Student: A leucine lies exposed on a strand of this archaeal amino-acid N-acetyltransferase, with acidic residues nearby. How does a nanobody fit there?

Target sequence: MDIDIRKATQSDLKDIRTILSFYYLDTENVEINLPEFIVAQTNNKIIGCACLDLGDVVELRSIAILPSYRNRGAGSKLVYAILKRAQDLTDTVYLRTTSPVFFEKKGFVWLQNREKKIIWKDCVQCDKYDICRQTVMQKSF

Starting nanobody: EVQLVESGGGLVQAGGSLRLSCVASGITIGDRALAWYRQPPGNERDWVATILRKVATYADSVKGRFTVSRDNAKNTLYLQMNSLEPEDTATYYCWDYASKIWGQGTLVTVSS

Predicted structure:
Amino acid sequence: MDIDIRKATQSDLKDIRTILSFYYLDTENVEINLPEFIVAQTNNKIIGCACLDLGDVVELRSIAILPSYRNRGAGSKLVYAILKRAQDLTDTVYLRTTSPVFFEKKGFVWLQNREKKIIWKDCVQCDKYDICRQTVMQKSF
Amino acid sequence: EVQLVESGGGLVQAGGSLRLSCVASGITIGDRALAWYRQPPGNERDWVATILRKVATYADSVKGRFTVSRDNAKNTLYLQMNSLEPEDTATYYCWDYASKIWGQGTLVTVSS
Repeated sequence: MDIDIRKATQSDLKDIRTILSFYYLDTENVEINLPEFIVAQTNNKIIGCACLDLGDVVELRSIAILPSYRNRGAGSKLVYAILKRAQDLTDTVYLRTTSPVFFEKKGFVWLQNREKKIIWKDCVQCDKYDICRQTVMQKSF
Repeated sequence: EVQLVESGGGLVQAGGSLRLSCVASGITIGDRALAWYRQPPGNERDWVATILRKVATYADSVKGRFTVSRDNAKNTLYLQMNSLEPEDTATYYCWDYASKIWGQGTLVTVSS
């Protein structure tokens, strides 16, 4: 499978929203954040996306692959492309994930859940009924 | 309330230079991630440059001709534009990544 990674354009907006909706990820702010999205494409089909959030910390967000295209290298290619941009901008990139083993193989290391609340104030306000199951990780360059 | 106000646009002949300013209020620009975008007439906004702390990156089309910088004492982001081409004609916007606020834009017209 030949997978290309490129910057997102306005024409990708609907496809990005569709992919994110499979994972119940935020679809409302995609347009405003579109400049920081990249997409994975095969046979002219958008099969994945990722976003680099340049807020209070630099964070890899919104990495998602269409379910039928998972485990075919698209996720790794997206992470590699995002990390190349991140290392041009900062010494440390962060993420939150339910798949920590995948990112550990990409050179990310675990942070404690306590550090999540210190680093991201919005995580403290996230959802008091659900125990946050995301692992906070960082990668230094 | 976060506000970004661009200025310094105008009419310039090809090969000329302009310096755009983006004055921020309601935030301290400090080390924040800030960007310049531009919207050519009838087209989508295109990324021009990003600065985070002391590091700047540029779109290939402007690399070597444009320089982004900031002056924290004046709470101002700058875009120095040299060797301007007619294709650089656009409304230029500054963007704050953290607050997701755009400025109102400043028009640059490059005549041949």

Tutor: That is target L54, touched by the nanobody's A33 and Y97, numbering sequentially along each chain. In CDR2, L52 and T57 rest against target L89. All structures and outcomes here are computed predictions, plausible but untested by experiment.

Student: What does L52F+Y97R+A98S do?

Tutor: Predicted affinity increases greatly, making this the current lead. The pose shifts, and F52 reaches target L54 and V58 as well as L89. In CDR3, R97 still lies against L54 and adds a salt bridge to target D53, while S98 has no lasting contact. The larger hydrophobic surface and the charge pair plausibly both help, but this variant cannot separate them.

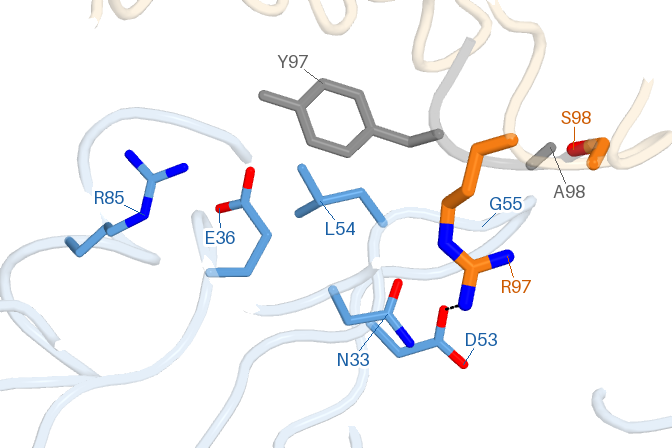
Y97R and A98S near target D53 and L54, with old side chains gray, new ones orange and target residues blue. These views use one predicted model apiece and draw its polar contacts as dashes; only those that persist from model to model count as bonds in the text.

Student: And F52W+V55N+R97T?

Tutor: It is a far poorer predicted binder, with no reliable pose. It enlarges the ring at 52, makes V55 polar where it touched target L89, and removes the arginine. Any of these could be responsible.

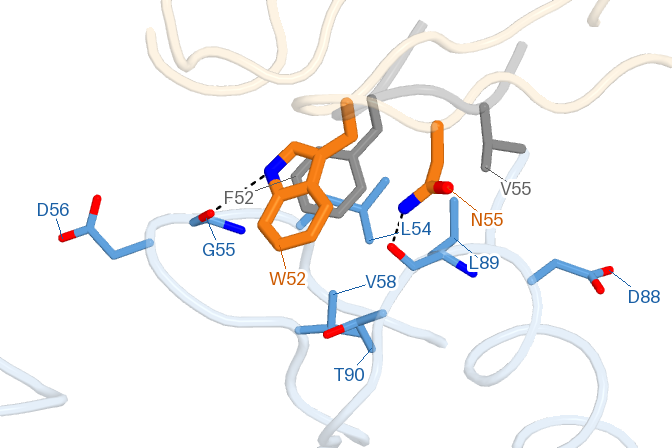
F52W and V55N near target L54, V58 and L89.

Student: What about F52I alone?

Tutor: The modelled interaction gets much weaker, and the nanobody has no dependable placement. Isoleucine is hydrophobic too, so shape probably matters: a short, branched side chain may not span target L54, V58 and L89 as the flat ring does.

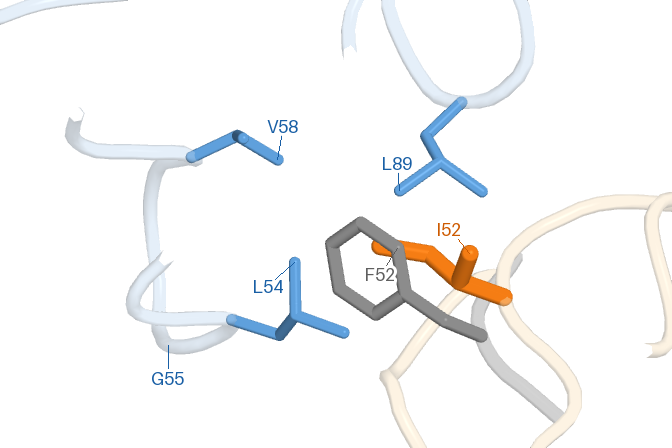
F52I beside target L54, V58 and L89.

Student: How does T28I+R97Y fare?

Tutor: Predicted affinity decreases sharply. Position 28 in CDR1 makes no persistent contact either way. Y97 touches target L54 and hydrogen-bonds to E36, but loses the salt bridge to D53, the likelier cause.

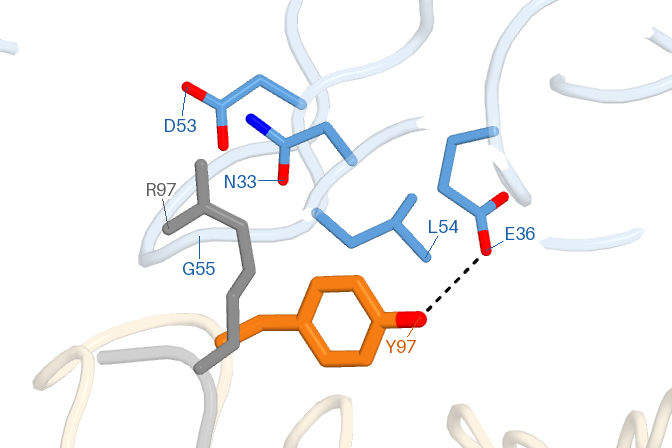
R97Y among target E36, D53 and L54.

Student: And R53W+V55I+R97G?

Tutor: This is a much poorer predicted binder, and its pose is uncertain. Besides losing R97, it replaces the nanobody's R53, which hydrogen-bonds to target T90 and the backbone of D56. The effect of the extra carbon at 55 cannot be picked out.

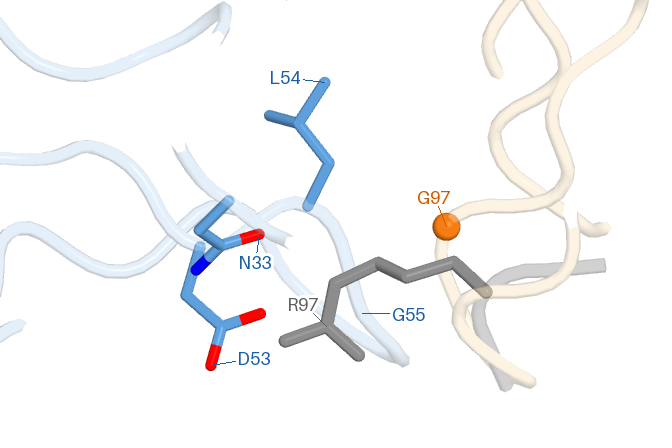
R97G near target N33, D53 and L54.

Student: What happens with T50M?

Tutor: The modelled interaction gets weaker. In CDR2, T50 only grazes target E36, whereas methionine reaches L54, and the nanobody's A33 and R97 gain contacts too. These gains don't explain the decline.

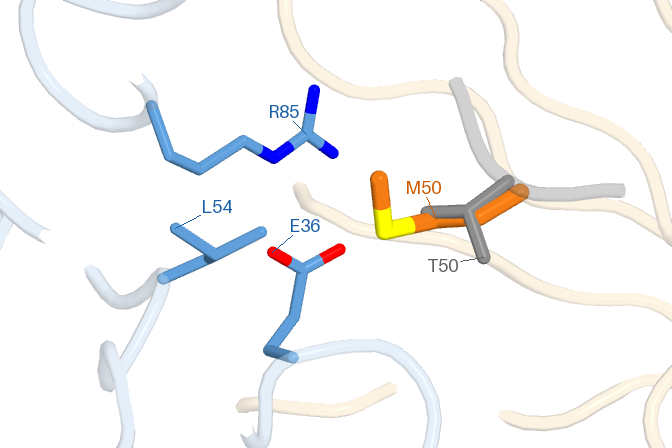
T50M near target E36, L54 and R85.

Student: And F52Y+V55D?

Tutor: Predicted affinity decreases. Y52 keeps the phenylalanine's hydrophobic partners, and D55 forms a salt bridge with target R85 while still touching L89. Shedding water from a hydroxyl or carboxylate beside that greasy patch may cost more than the bridge returns.

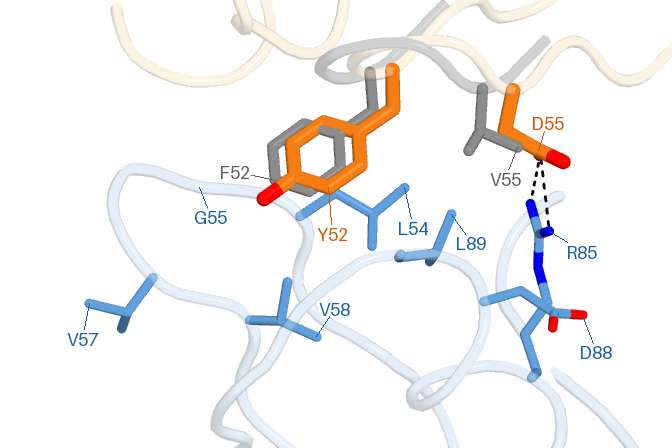
F52Y and V55D near target L54, V58, R85 and L89.

Student: What does F52L+T57I give?

Tutor: A far poorer predicted binder, without a trustworthy pose. T57 only brushes target R85 in the current lead, so I suspect the lost ring, as with F52I, although I57 may contribute.

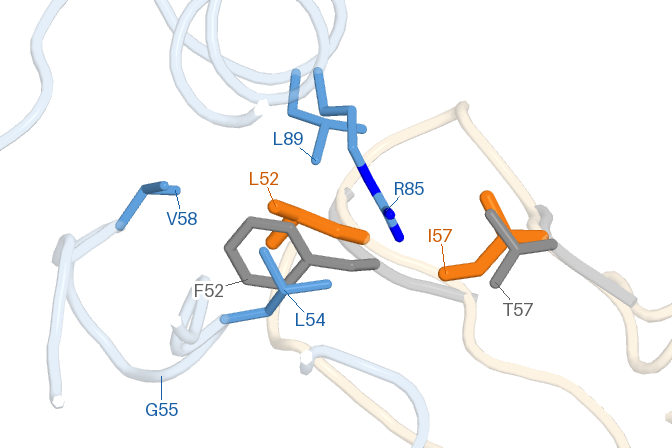
F52L and T57I near target L54, V58, R85 and L89.

Student: And R97Y by itself?

Tutor: The modelled interaction gets much weaker, so this mutation suffices without T28I. Tyrosine again touches target L54 and hydrogen-bonds to E36. A neutral ring apparently cannot replace a positive charge paired with D53.

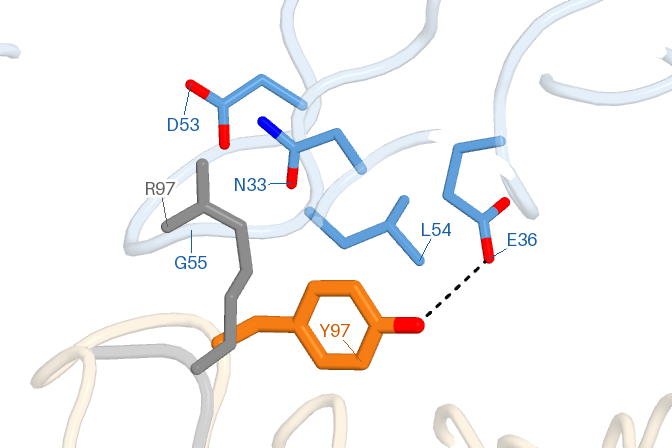
R97Y beside target E36, D53 and L54.

Student: How about T57Y?

Tutor: Predicted affinity increases, and this becomes the current lead. Where threonine hardly met the target, the longer tyrosine hydrogen-bonds to target E36. The nanobody's R97 also gains a salt bridge to E36, and A33 returns to L54, so some benefit may be indirect.

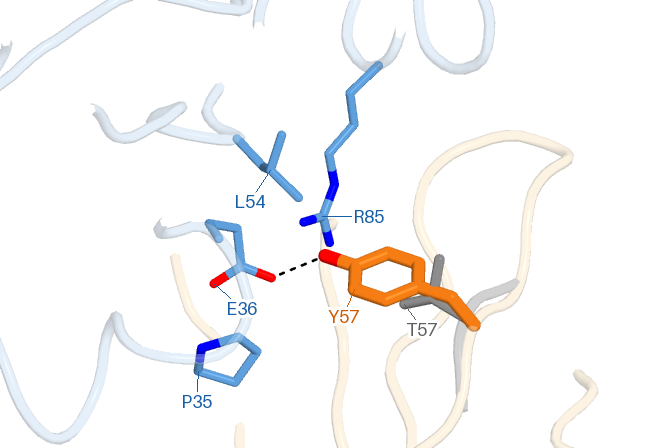
T57Y near target P35, E36, L54 and R85.

Student: What about D31N+Y57T+R97Y?

Tutor: It is a much poorer predicted binder. Position 31 stays out of steady contact, and T57 loses the bond to target E36. Y97 retains L54 but gives up arginine's hydrogen bond to N33 and its salt bridges to E36 and D53. Undoing two favorable residues probably accounts for the drop.

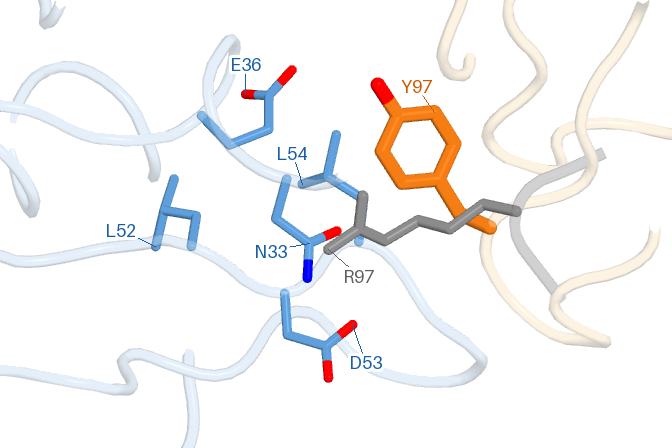
R97Y near target N33, E36, D53 and L54.

Student: And V55L+W95Y+R97W?

Tutor: Predicted affinity decreases steeply. L55 touches target D88 as well as L89, and Y95 keeps tryptophan's contact with target I32, though the nanobody's Y37 stops packing there. W97 lies against N33 and E36 without any salt bridge, again suggesting that bulk cannot replace charge.

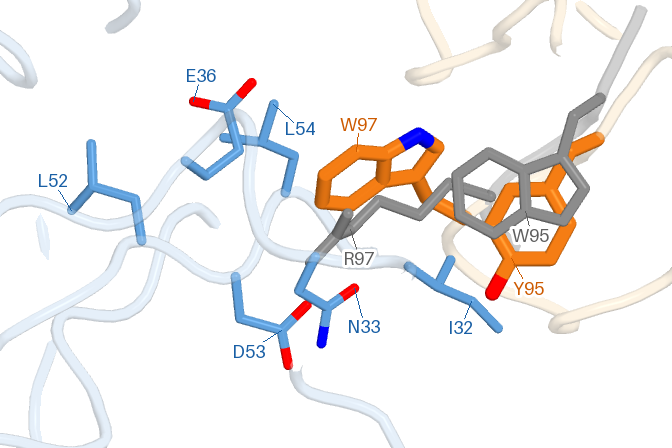
R97W and W95Y near target I32, N33, E36 and D53.

Student: What comes of F52L+Y57T+R97Y?

Tutor: The modelled interaction gets far weaker. All three positions revert to their starting residues. The nanobody's L52 reaches only L89 of the hydrophobic patch, and Y97 loses the salt bridges. T57 trades target E36 for a hydrogen bond to R85, which evidently cannot compensate.

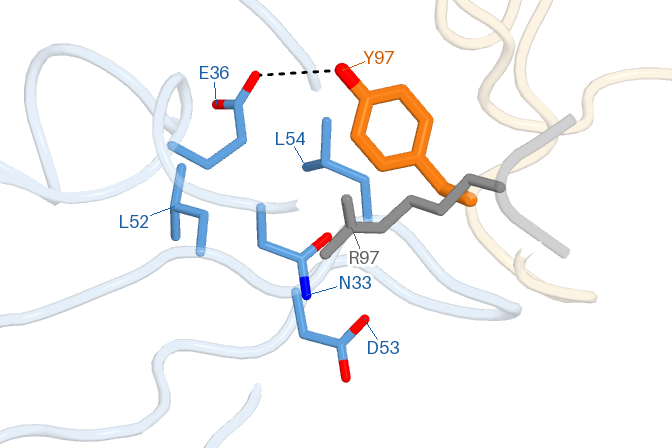
R97Y beside target N33, E36, D53 and L54.

Student: And F52T+Y57S+R97G?

Tutor: That is a far poorer predicted binder, in a different pose. T52 keeps only target L89, S57 has no stable partner, and G97 scarcely meets E36 or L54. These small residues probably leave too little to hold the earlier orientation.

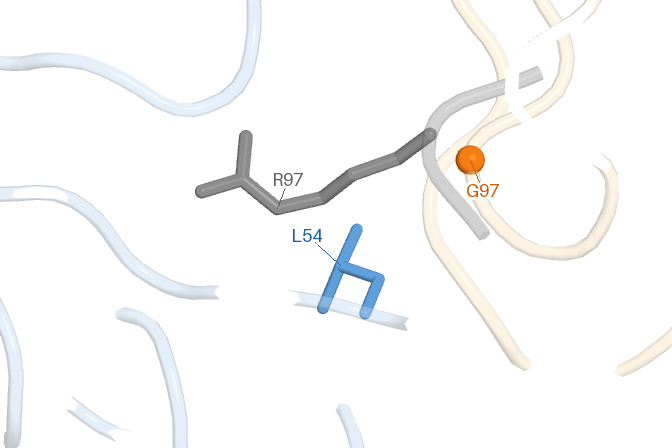
R97G near target L54, with the old binder laid onto the new pose.

Student: What does L34M+S98K do?

Tutor: Predicted affinity increases, so it becomes the current lead. Position 34 in CDR1 has no sustained target contact before or after. K98 forms a salt bridge with target D56 that serine could not make. That is the likely gain, although an internal effect of M34 cannot be excluded.

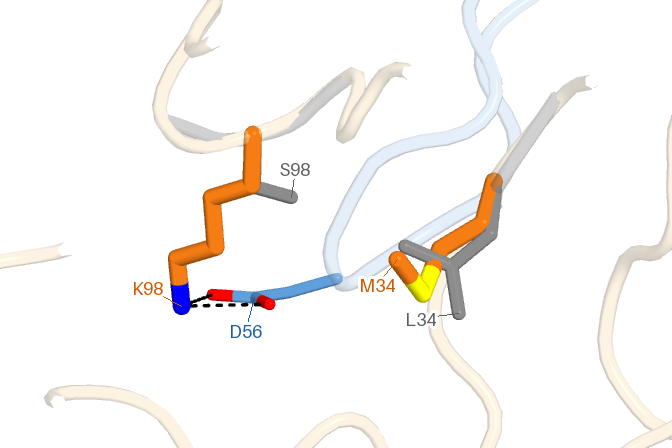
S98K and L34M, with target D56.

Student: Which design is best overall?

Tutor: This last one, carrying L34M+L52F+T57Y+Y97R+A98K. It is a far better predicted binder than the start, and its modelled interface is confident.

Final nanobody: EVQLVESGGGLVQAGGSLRLSCVASGITIGDRAMAWYRQPPGNERDWVATIFRKVAYYADSVKGRFTVSRDNAKNTLYLQMNSLEPEDTATYYCWDRKSKIWGQGTLVTVSS

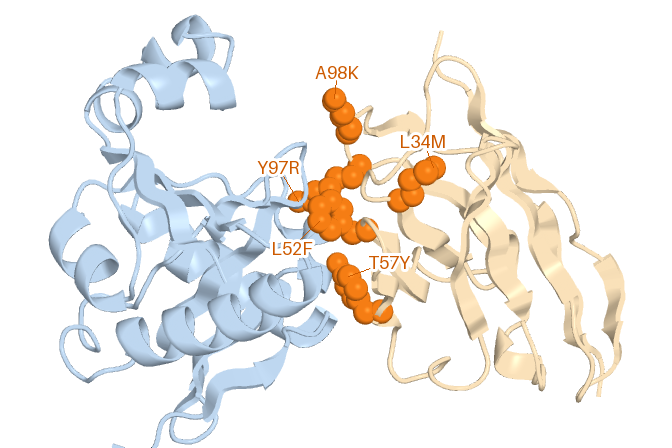
The final complex, with the target pale blue, the nanobody pale orange and side chains that differ from the start as orange spheres.

Student: So what does this target want from a binder?

Tutor: The predictions favor hydrophobic packing bordered by positive charge. Phenylalanine at 52 covers target L54, V58 and L89, with V55 alongside. Arginine at 97 pairs with target D53, hydrogen-bonds to N33 and lies against L54. Tyrosine at 57 reaches target E36, and lysine at 98 probably helps by pairing with D56.

The nanobody's R53 adds hydrogen bonds, while Y37, W47, W95 and W102 cover target I32 and P35, though their individual worth is untested.

The predictions argue against neutral residues at 97, aliphatic replacements for F52, methionine at 50, and making 52 and 55 more polar together. Extra contacts alone do not guarantee higher predicted affinity.